Fitting a nanobody to the helical face of a phage protein

A protein surface that mixes oily side chains with amides and charges poses an awkward chemical problem. A binder has to cover the oily parts without stripping water from polar groups and leaving them unpaired. Here, a 118-residue nanobody faced such a surface, mostly helical, on a phage tail assembly chaperone-like domain-containing protein. All structures and binding outcomes were computed rather than measured.

Target sequence: MTFTLNSNFEDAIDSVKWDQIRIWRDEELRLSDWTQLTDAPVDKSAWAEYRQALRDLPAKGGSPDKVVFPEKP

Starting nanobody: QVQLQESGGGLVQPGGSLRLSCAASGSISYYYSHGWYRQVPGKERELVATIDGYGFTIFADSARGRFTISRGNAKNTVYLQMNNLKPEDTAVYYCWSIHARYHNDYTWGQGTQVTVSS

Predicted starting complex, target first:
């Protein structure tokens, strides 16, 4: 992320928001890795759908405030 | 919802230093980005420094080399160390916190005044 003293504040804050969405998504994927193990006592199909929705989240473009977040099974 | 309280501002001579603190009411974790913006009345807000959930920092060009930002997650506090202060750094400084999923800015309370005057 790059800004100058008189740079566009809104663009800079949107970049911060996108960065945090990426960090959150990556951690949600890491924290749900166990649900894909053979012996995991969960609905694997539901968790796989959640994890795919995480991967499909937009990473840029448009407004980060408009992102629709998936819900955990 | 995280609430934020800024402190540490004041009057300082050019070339001087100040350390601003931003205490958060809740846990700050890798799900949060923090930072500071400043505003002179009648002018647009300027983003000064950011620290993301993984600890990476970015600074405005005007602040690079003079300011550092850090956070103590155990103390739920974000710090802005300002060195070699100049009159053009005079502004109200607001800290901010952004959660990936809940994009709330909780800095609209008060801010902390920094005045650099010879």
């Amino acid at each position: 992320m790059t800004f100058t003293l008189n740079s566009n504040f809104e663009d800079a804050i949107d970049s911060v928001k996108w960065d945090q969405i990426r960090i959150w998504r990556d951690e949600e994927l890491r924290l749900s890795d166990w649900t894909q193990l053979t012996d995991a006592p969960v609905d694997k199909s539901a968790w796989a759908e959640y994890r795919q929705a995480l991967r499909d989240l937009p990473a840029k473009g448009g407004s980060p405030d408009k992102v629709v977040f998936p819900e955990k099974p | 919802q995280v609430q934020l309280q800024e402190s540490g501002g004041g009057l300082v001579q050019p070339g001087g230093s100040l350390r601003l603190s931003c205490a958060a009411s809740g846990s700050i974790s890798y799900y949060y980005s923090h930072g500071w913006y400043r505003q002179v009345p009648g002018k647009e807000r300027e983003l000064v420094a950011t620290i993301d959930g993984y600890g990476f920092t970015i600074f405005a060009d005007s602040a690079r080399g003079r300011f550092t930002i850090s956070r103590g997650n155990a103390k739920n506090t974000v710090y802005l160390q300002m060195n070699n202060l100049k009159p053009e750094d005079t502004a109200v400084y607001y800290c901010w916190s952004i959660h990936a999923r809940y994009h709330n800015d909780y800095t609209w309370g008060q801010g902390t005044q920094v005045t650099v005057s010879s």

Numbering runs sequentially along each chain, not by an antibody scheme. Every mutation was in the binder, whose three binding loops are CDR1, CDR2 and CDR3. The starting design was the first running best, and mutations were carried forward only when a variant beat the running best.

The first variant was Asp52Tyr + Ala100Gln. In CDR2, Asp52 touched the target's Ile23 and sat near its like-charged Asp19, while Ala100 in CDR3 rested on target Gln20 and Trp24. Introducing the pair decreased predicted affinity. No reliable binding arrangement emerged, but the added bulk may have outweighed any relief from charge repulsion.

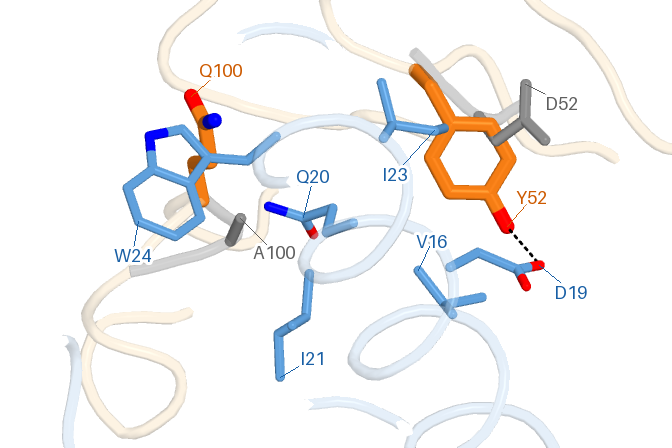
Asp52Tyr + Ala100Gln, with old side chains in gray, new ones in orange and target residues, including Asp19, Gln20 and Trp24, in blue. Dashes in these pictures mark polar contacts in a single prediction; a bond that most other predictions lack is treated as absent in the text.

Tyr30Phe + Tyr32Leu altered CDR1. Tyr30 lay against target Glu27 and hydrogen-bonded through its backbone to target Gln20, which Tyr32 only grazed. Compared with the running best, the computed outcome was negative for binding. The variant could not be placed with confidence, leaving the cause open.

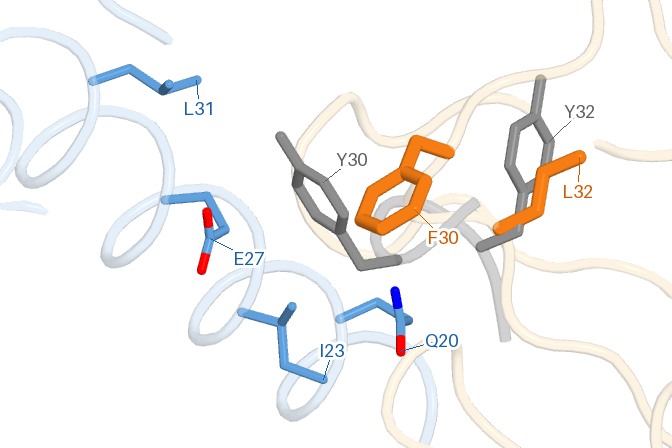
Tyr30Phe + Tyr32Leu, overlaid on the earlier pose beside target Gln20 and Glu27.

Tyr31Pro + Ser33Pro changed the same loop. Tyr31 leaned on the target's Trp24 and hydrogen-bonded to its Glu28 and, through the backbone, its Gln20, which Ser33 also touched. With both prolines in place, predicted engagement was far worse. No dependable pose remained. Proline restricts the backbone and lacks an amide hydrogen, so the loop may have lost its fit around target Gln20.

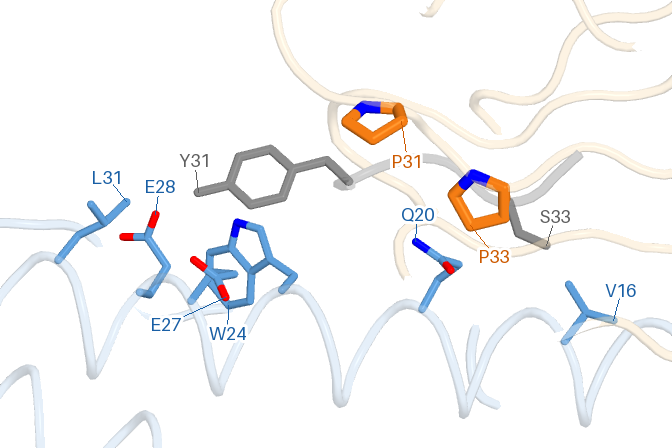
Tyr31Pro + Ser33Pro, overlaid on the earlier pose beside target Gln20, Trp24 and Glu28.

Tyr32Leu + Tyr54Phe replaced the tyrosine grazing target Gln20 and a CDR2 tyrosine that touched target Ile23 and hydrogen-bonded to target Glu27. With these mutations, the complex was expected to be far less stable. Its geometry was uncertain, so losing the ring at 32 could not be separated from losing the hydroxyl at 54.

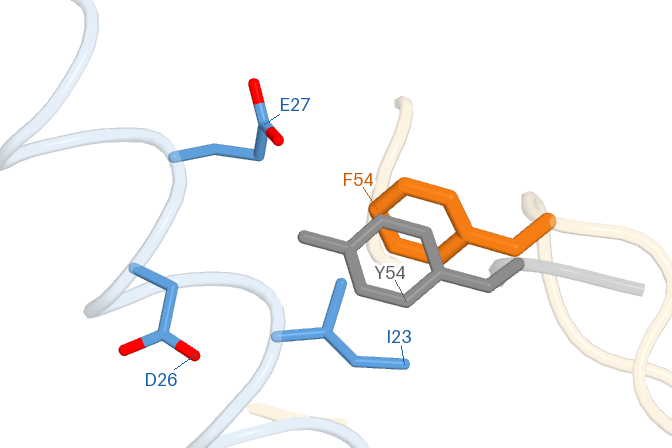
Tyr54Phe, overlaid on the earlier pose beside target Ile23 and Glu27.

Ala100Val + His103Arg fell in CDR3. Ala100 met the target's Gln20 and Trp24, while His103 nestled against its Lys17, Ile21 and Pro64 and hydrogen-bonded to its Asp65. The mutations undermined the modelled interaction. Crowding by the larger side chains was plausible, though there was no trustworthy pose to confirm it.

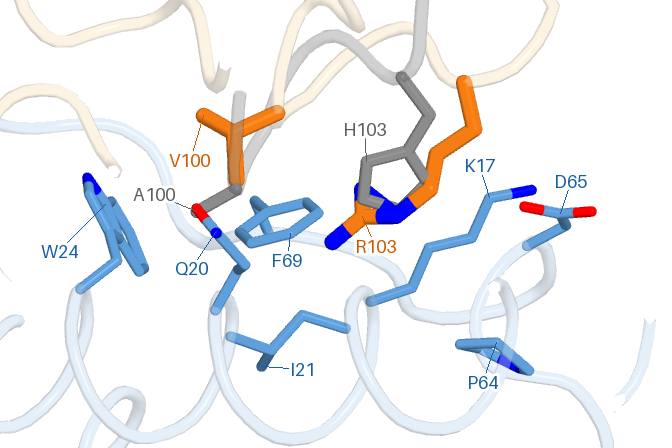
Ala100Val + His103Arg with target Lys17, Gln20, Trp24 and Asp65.

Next came Gly53Val + Ile58Tyr in CDR2. The Gly53 backbone hydrogen-bonded to target Gln20, and Ile58 covered target Met1 and Phe3. The result was a looser predicted binder. Its placement was unresolved, though either site may have lacked room for a bigger residue.

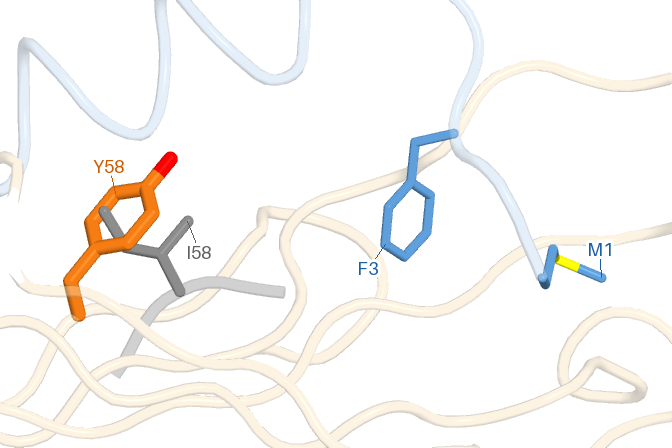
Ile58Tyr with target Met1 and Phe3.

Tyr32Phe + Tyr106Trp exchanged two aromatic residues. Tyr32 brushed target Gln20, and Tyr106 in CDR3 had no lasting target contact. Introducing them increased predicted affinity, making this the running best. Phe32 still only brushed Gln20, but Trp106 settled onto target Phe9 and Ile13, and binder Ser33 gained a hydrogen bond to Gln20. The broader ring probably buried more oily surface, although neither mutation was tested alone.

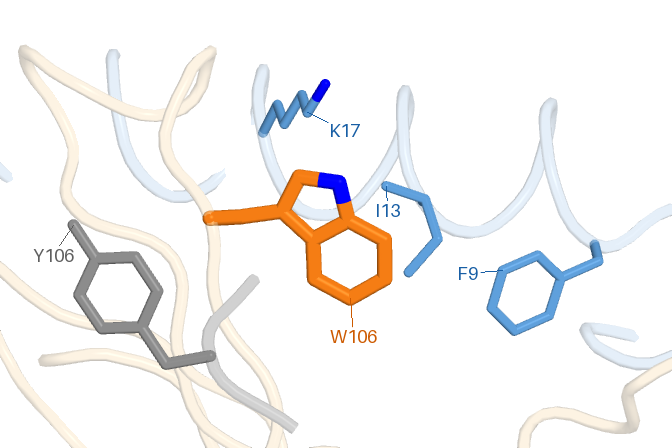
Tyr106Trp with target Phe9, Ile13 and Lys17, the old binder overlaid on the new pose.

Asn104Arg + Trp106Tyr changed CDR3, where Asn104 touched target Asp65 and Trp106 covered target Phe9 and Ile13. Against the running best, the computed effect on binding was negative. Arg104 hydrogen-bonded to the target backbone at Asp65 and Val67 and reached Phe69, while Tyr106 kept only Ile13. The new polar bonds apparently did not make up for the smaller ring.

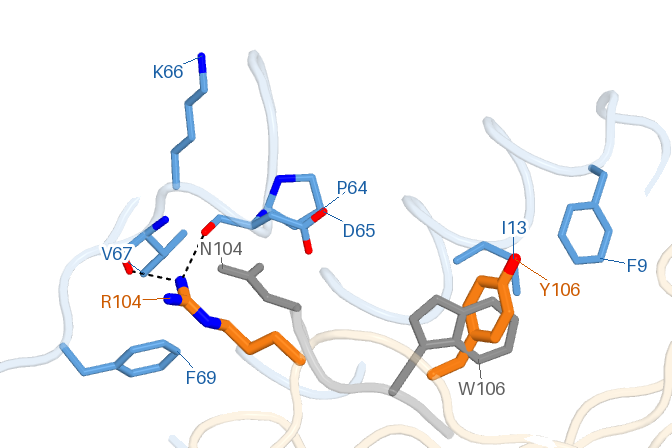
Asn104Arg + Trp106Tyr with target Phe9, Ile13, Asp65 and Val67.

Gly53Ser + Trp106Phe replaced the glycine bonded to target Gln20 and the tryptophan on target Phe9 and Ile13. With these in place, modelled engagement was worse. Both new residues kept those partners, but binder Tyr30 and Ser33 lost backbone hydrogen bonds to Gln20, and binder Tyr31 lost its bond to target Glu28. A disturbed polar network may have contributed.

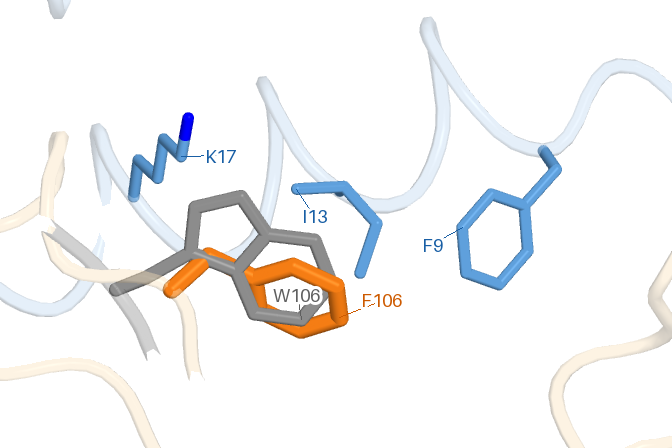
Trp106Phe with target Phe9, Ile13 and Lys17.

Arg101Tyr + Trp106Val changed that tryptophan along with a CDR3 arginine, which lay on the target's Trp24 and Phe69 and formed a salt bridge with its Glu71. The complex was predicted to be less stable. Tyr101 kept the aromatic contacts without the bridge, Val106 merely skimmed target Ile13 and Lys17, and binder His103 let go of target Asp65. These losses probably outweighed a new contact between binder Trp108 and target Phe9.

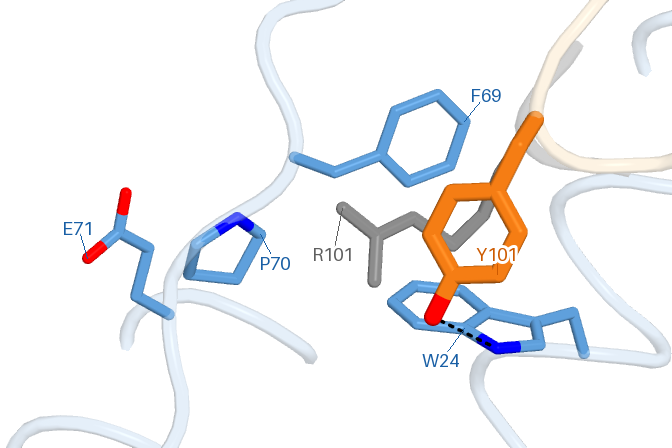
Arg101Tyr with target Trp24, Phe69 and Glu71.

Ile58Leu + His103Pro followed. In the running best, Ile58 touched target Leu5, while His103 contacted target Lys17 and Ile21 and hydrogen-bonded to Pro64 and Asp65. The pair reinforced the modelled interaction and was carried forward. Leu58 met target Phe3, and Pro103 lay against target Lys17, making a backbone hydrogen bond to it. Binder Asn104 gained a backbone bond to Asp65 and binder Trp106 reached Lys17, though Tyr31 lost its bond to target Glu28. Proline may have steadied a useful loop shape, but leucine could also have contributed.

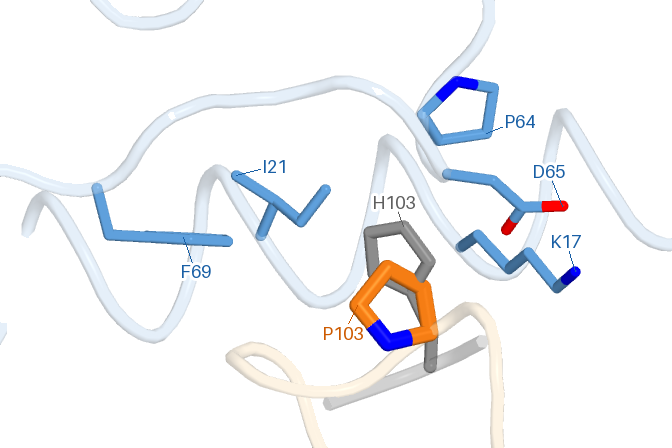
His103Pro with target Lys17, Pro64 and Asp65.

Tyr31Lys + Gly53Ala replaced the ring lying on target Trp24 and the glycine bonded to target Gln20. This variant was a looser binder in the prediction. Lys31 made a backbone bond to Gln20 but left Trp24, and Ala53 traded its Gln20 bond for contact with target Ile23. Either loss could have been responsible.

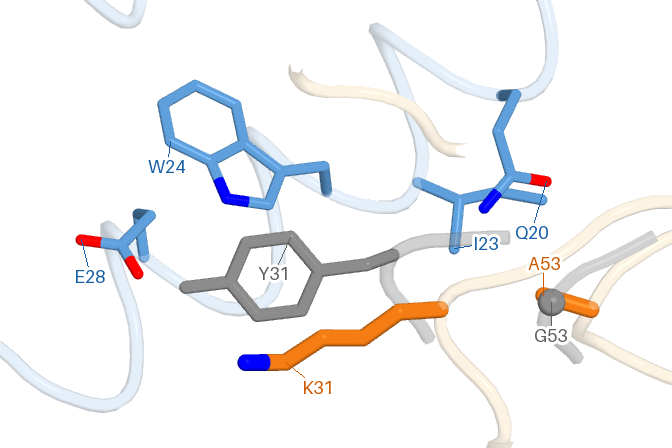
Tyr31Lys + Gly53Ala with target Gln20, Ile23 and Trp24.

In Phe32Ile + Pro103Ser, the outgoing phenylalanine had scarcely met target Gln20, and the proline had held target Lys17. Introducing the pair sharply decreased predicted affinity. Both replacements preserved those contacts, and Ser103 added a hydrogen bond to target Asp65. Elsewhere, binder Tyr30 left target Trp24 and binder Arg101 lost its salt bridge. The local contacts did not explain so large a drop; loop shape may have mattered.

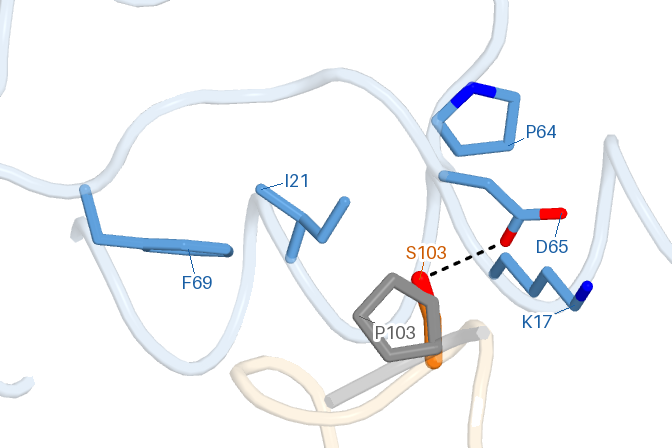
Pro103Ser with target Lys17 and Asp65.

Ser33Asn + Trp106Glu altered the serine that touched and hydrogen-bonded to target Gln20 and the tryptophan spanning target Phe9, Ile13 and Lys17. The computed outcome was strongly negative for binding. No convincing pose was found, but a carboxylate would be costly to bury against that largely oily patch, and asparagine may have crowded Gln20.

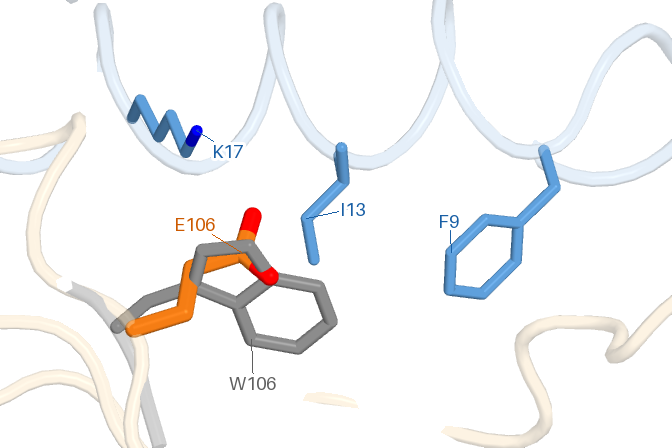
Trp106Glu, overlaid on the earlier pose beside target Phe9, Ile13 and Lys17.

Before Tyr31Gly + Asp52Ile, Tyr31 rested on target Trp24 and Asp52 on target Ile23. With the mutations in place, predicted engagement was far worse. Ile52 spread across target Asp19, Gln20 and Ile23, but Gly31 offered only a backbone bond to Gln20, and binder Gly53 lost its own as neighboring contacts shifted. Removing the ring from Trp24 and rearranging CDR2 were both plausible costs.

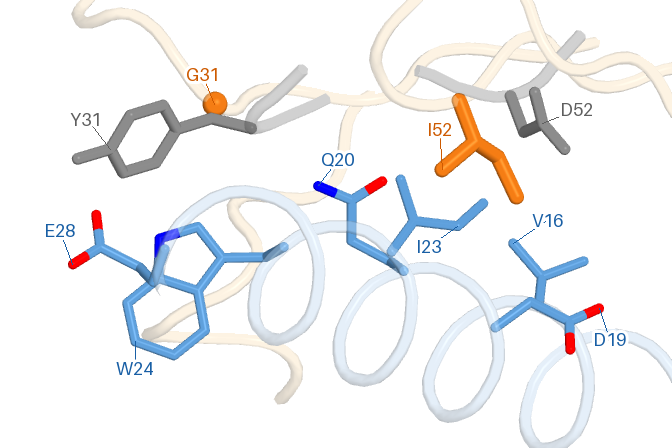
Tyr31Gly + Asp52Ile with target Asp19, Gln20, Ile23 and Trp24.

Ser33Tyr + Pro103Tyr put rings where serine had held target Gln20 and proline had held target Lys17. The complex was expected to be much less stable. The binder had no well-defined placement, perhaps because tyrosine was too bulky for one or both sites.

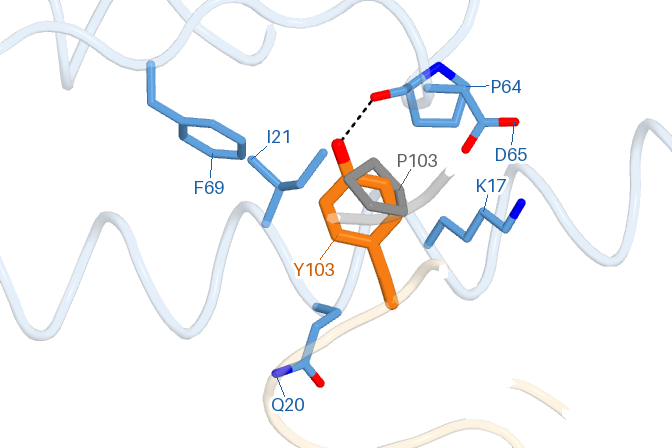
Pro103Tyr with target Lys17, Ile21 and Asp65.

Tyr54Val + Trp96Phe trimmed two side chains. Tyr54 by now touched only target Ile23, while Trp96 in CDR3 contacted target Ile13 and Val16. The mutations reinforced the predicted interaction and were kept. Val54 fitted against target Ile23 and Glu27, Phe96 retained Ile13, and binder Ile98 lost contact with Ile13. Smaller residues may have seated more comfortably, but the contacts gave no clear explanation.

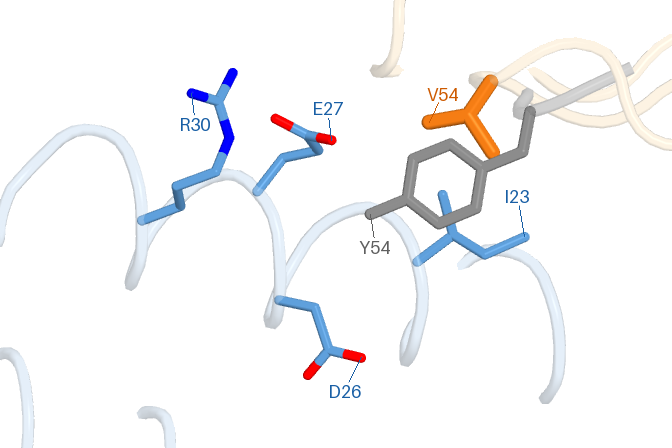
Tyr54Val with target Ile23 and Glu27.

That variant was the best overall, predicted to bind far better than the start. It carried Tyr32Phe + Tyr54Val + Ile58Leu + Trp96Phe + His103Pro + Tyr106Trp.

Final sequence: QVQLQESGGGLVQPGGSLRLSCAASGSISYYFSHGWYRQVPGKERELVATIDGVGFTLFADSARGRFTISRGNAKNTVYLQMNNLKPEDTAVYYCFSIHARYPNDWTWGQGTQVTVSS

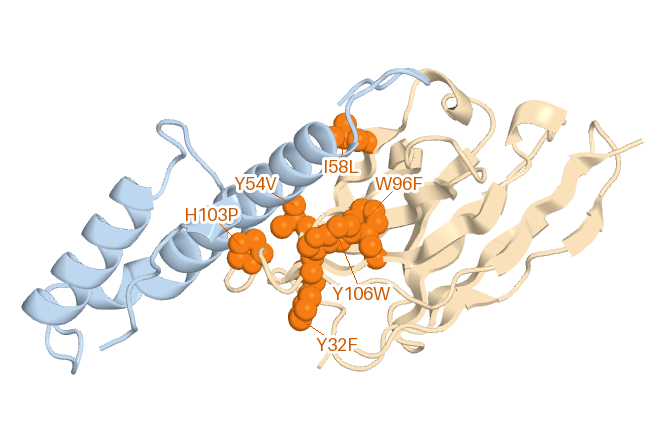
The final complex, with the target pale blue, the binder pale orange and side chains changed from the start as orange spheres.

The predictions favored a binder that covered the target's oily Phe3, Phe9, Ile13 and Val16. Tryptophan at binder position 106 shared that job with Leu58, Phe96, Ile98 and framework residues including Tyr37 and Leu47. They also favored surrounding the target's Gln20 with hydrogen bonds, from a small serine at binder position 33 and the backbones of Tyr30, Tyr31 and Gly53. Those two tyrosines, a compact Ala100 and a long Arg101 enclosed the target's Trp24. The binder's Pro103 and Asn104 held target Lys17 and Asp65 through backbone bonds, and valine at 54 sufficed against target Ile23.

Because mutations came in pairs, lessons about single positions remain inferences. Still, the predictions went against every variant that replaced the binder's Trp106, removed the ring at 31, put an aliphatic residue at 32, swapped Asp52 for something bulkier, or enlarged positions 33, 53 or 100. They favored broad rings on the target's hydrophobic patches and small residues where the binder came close to its Gln20.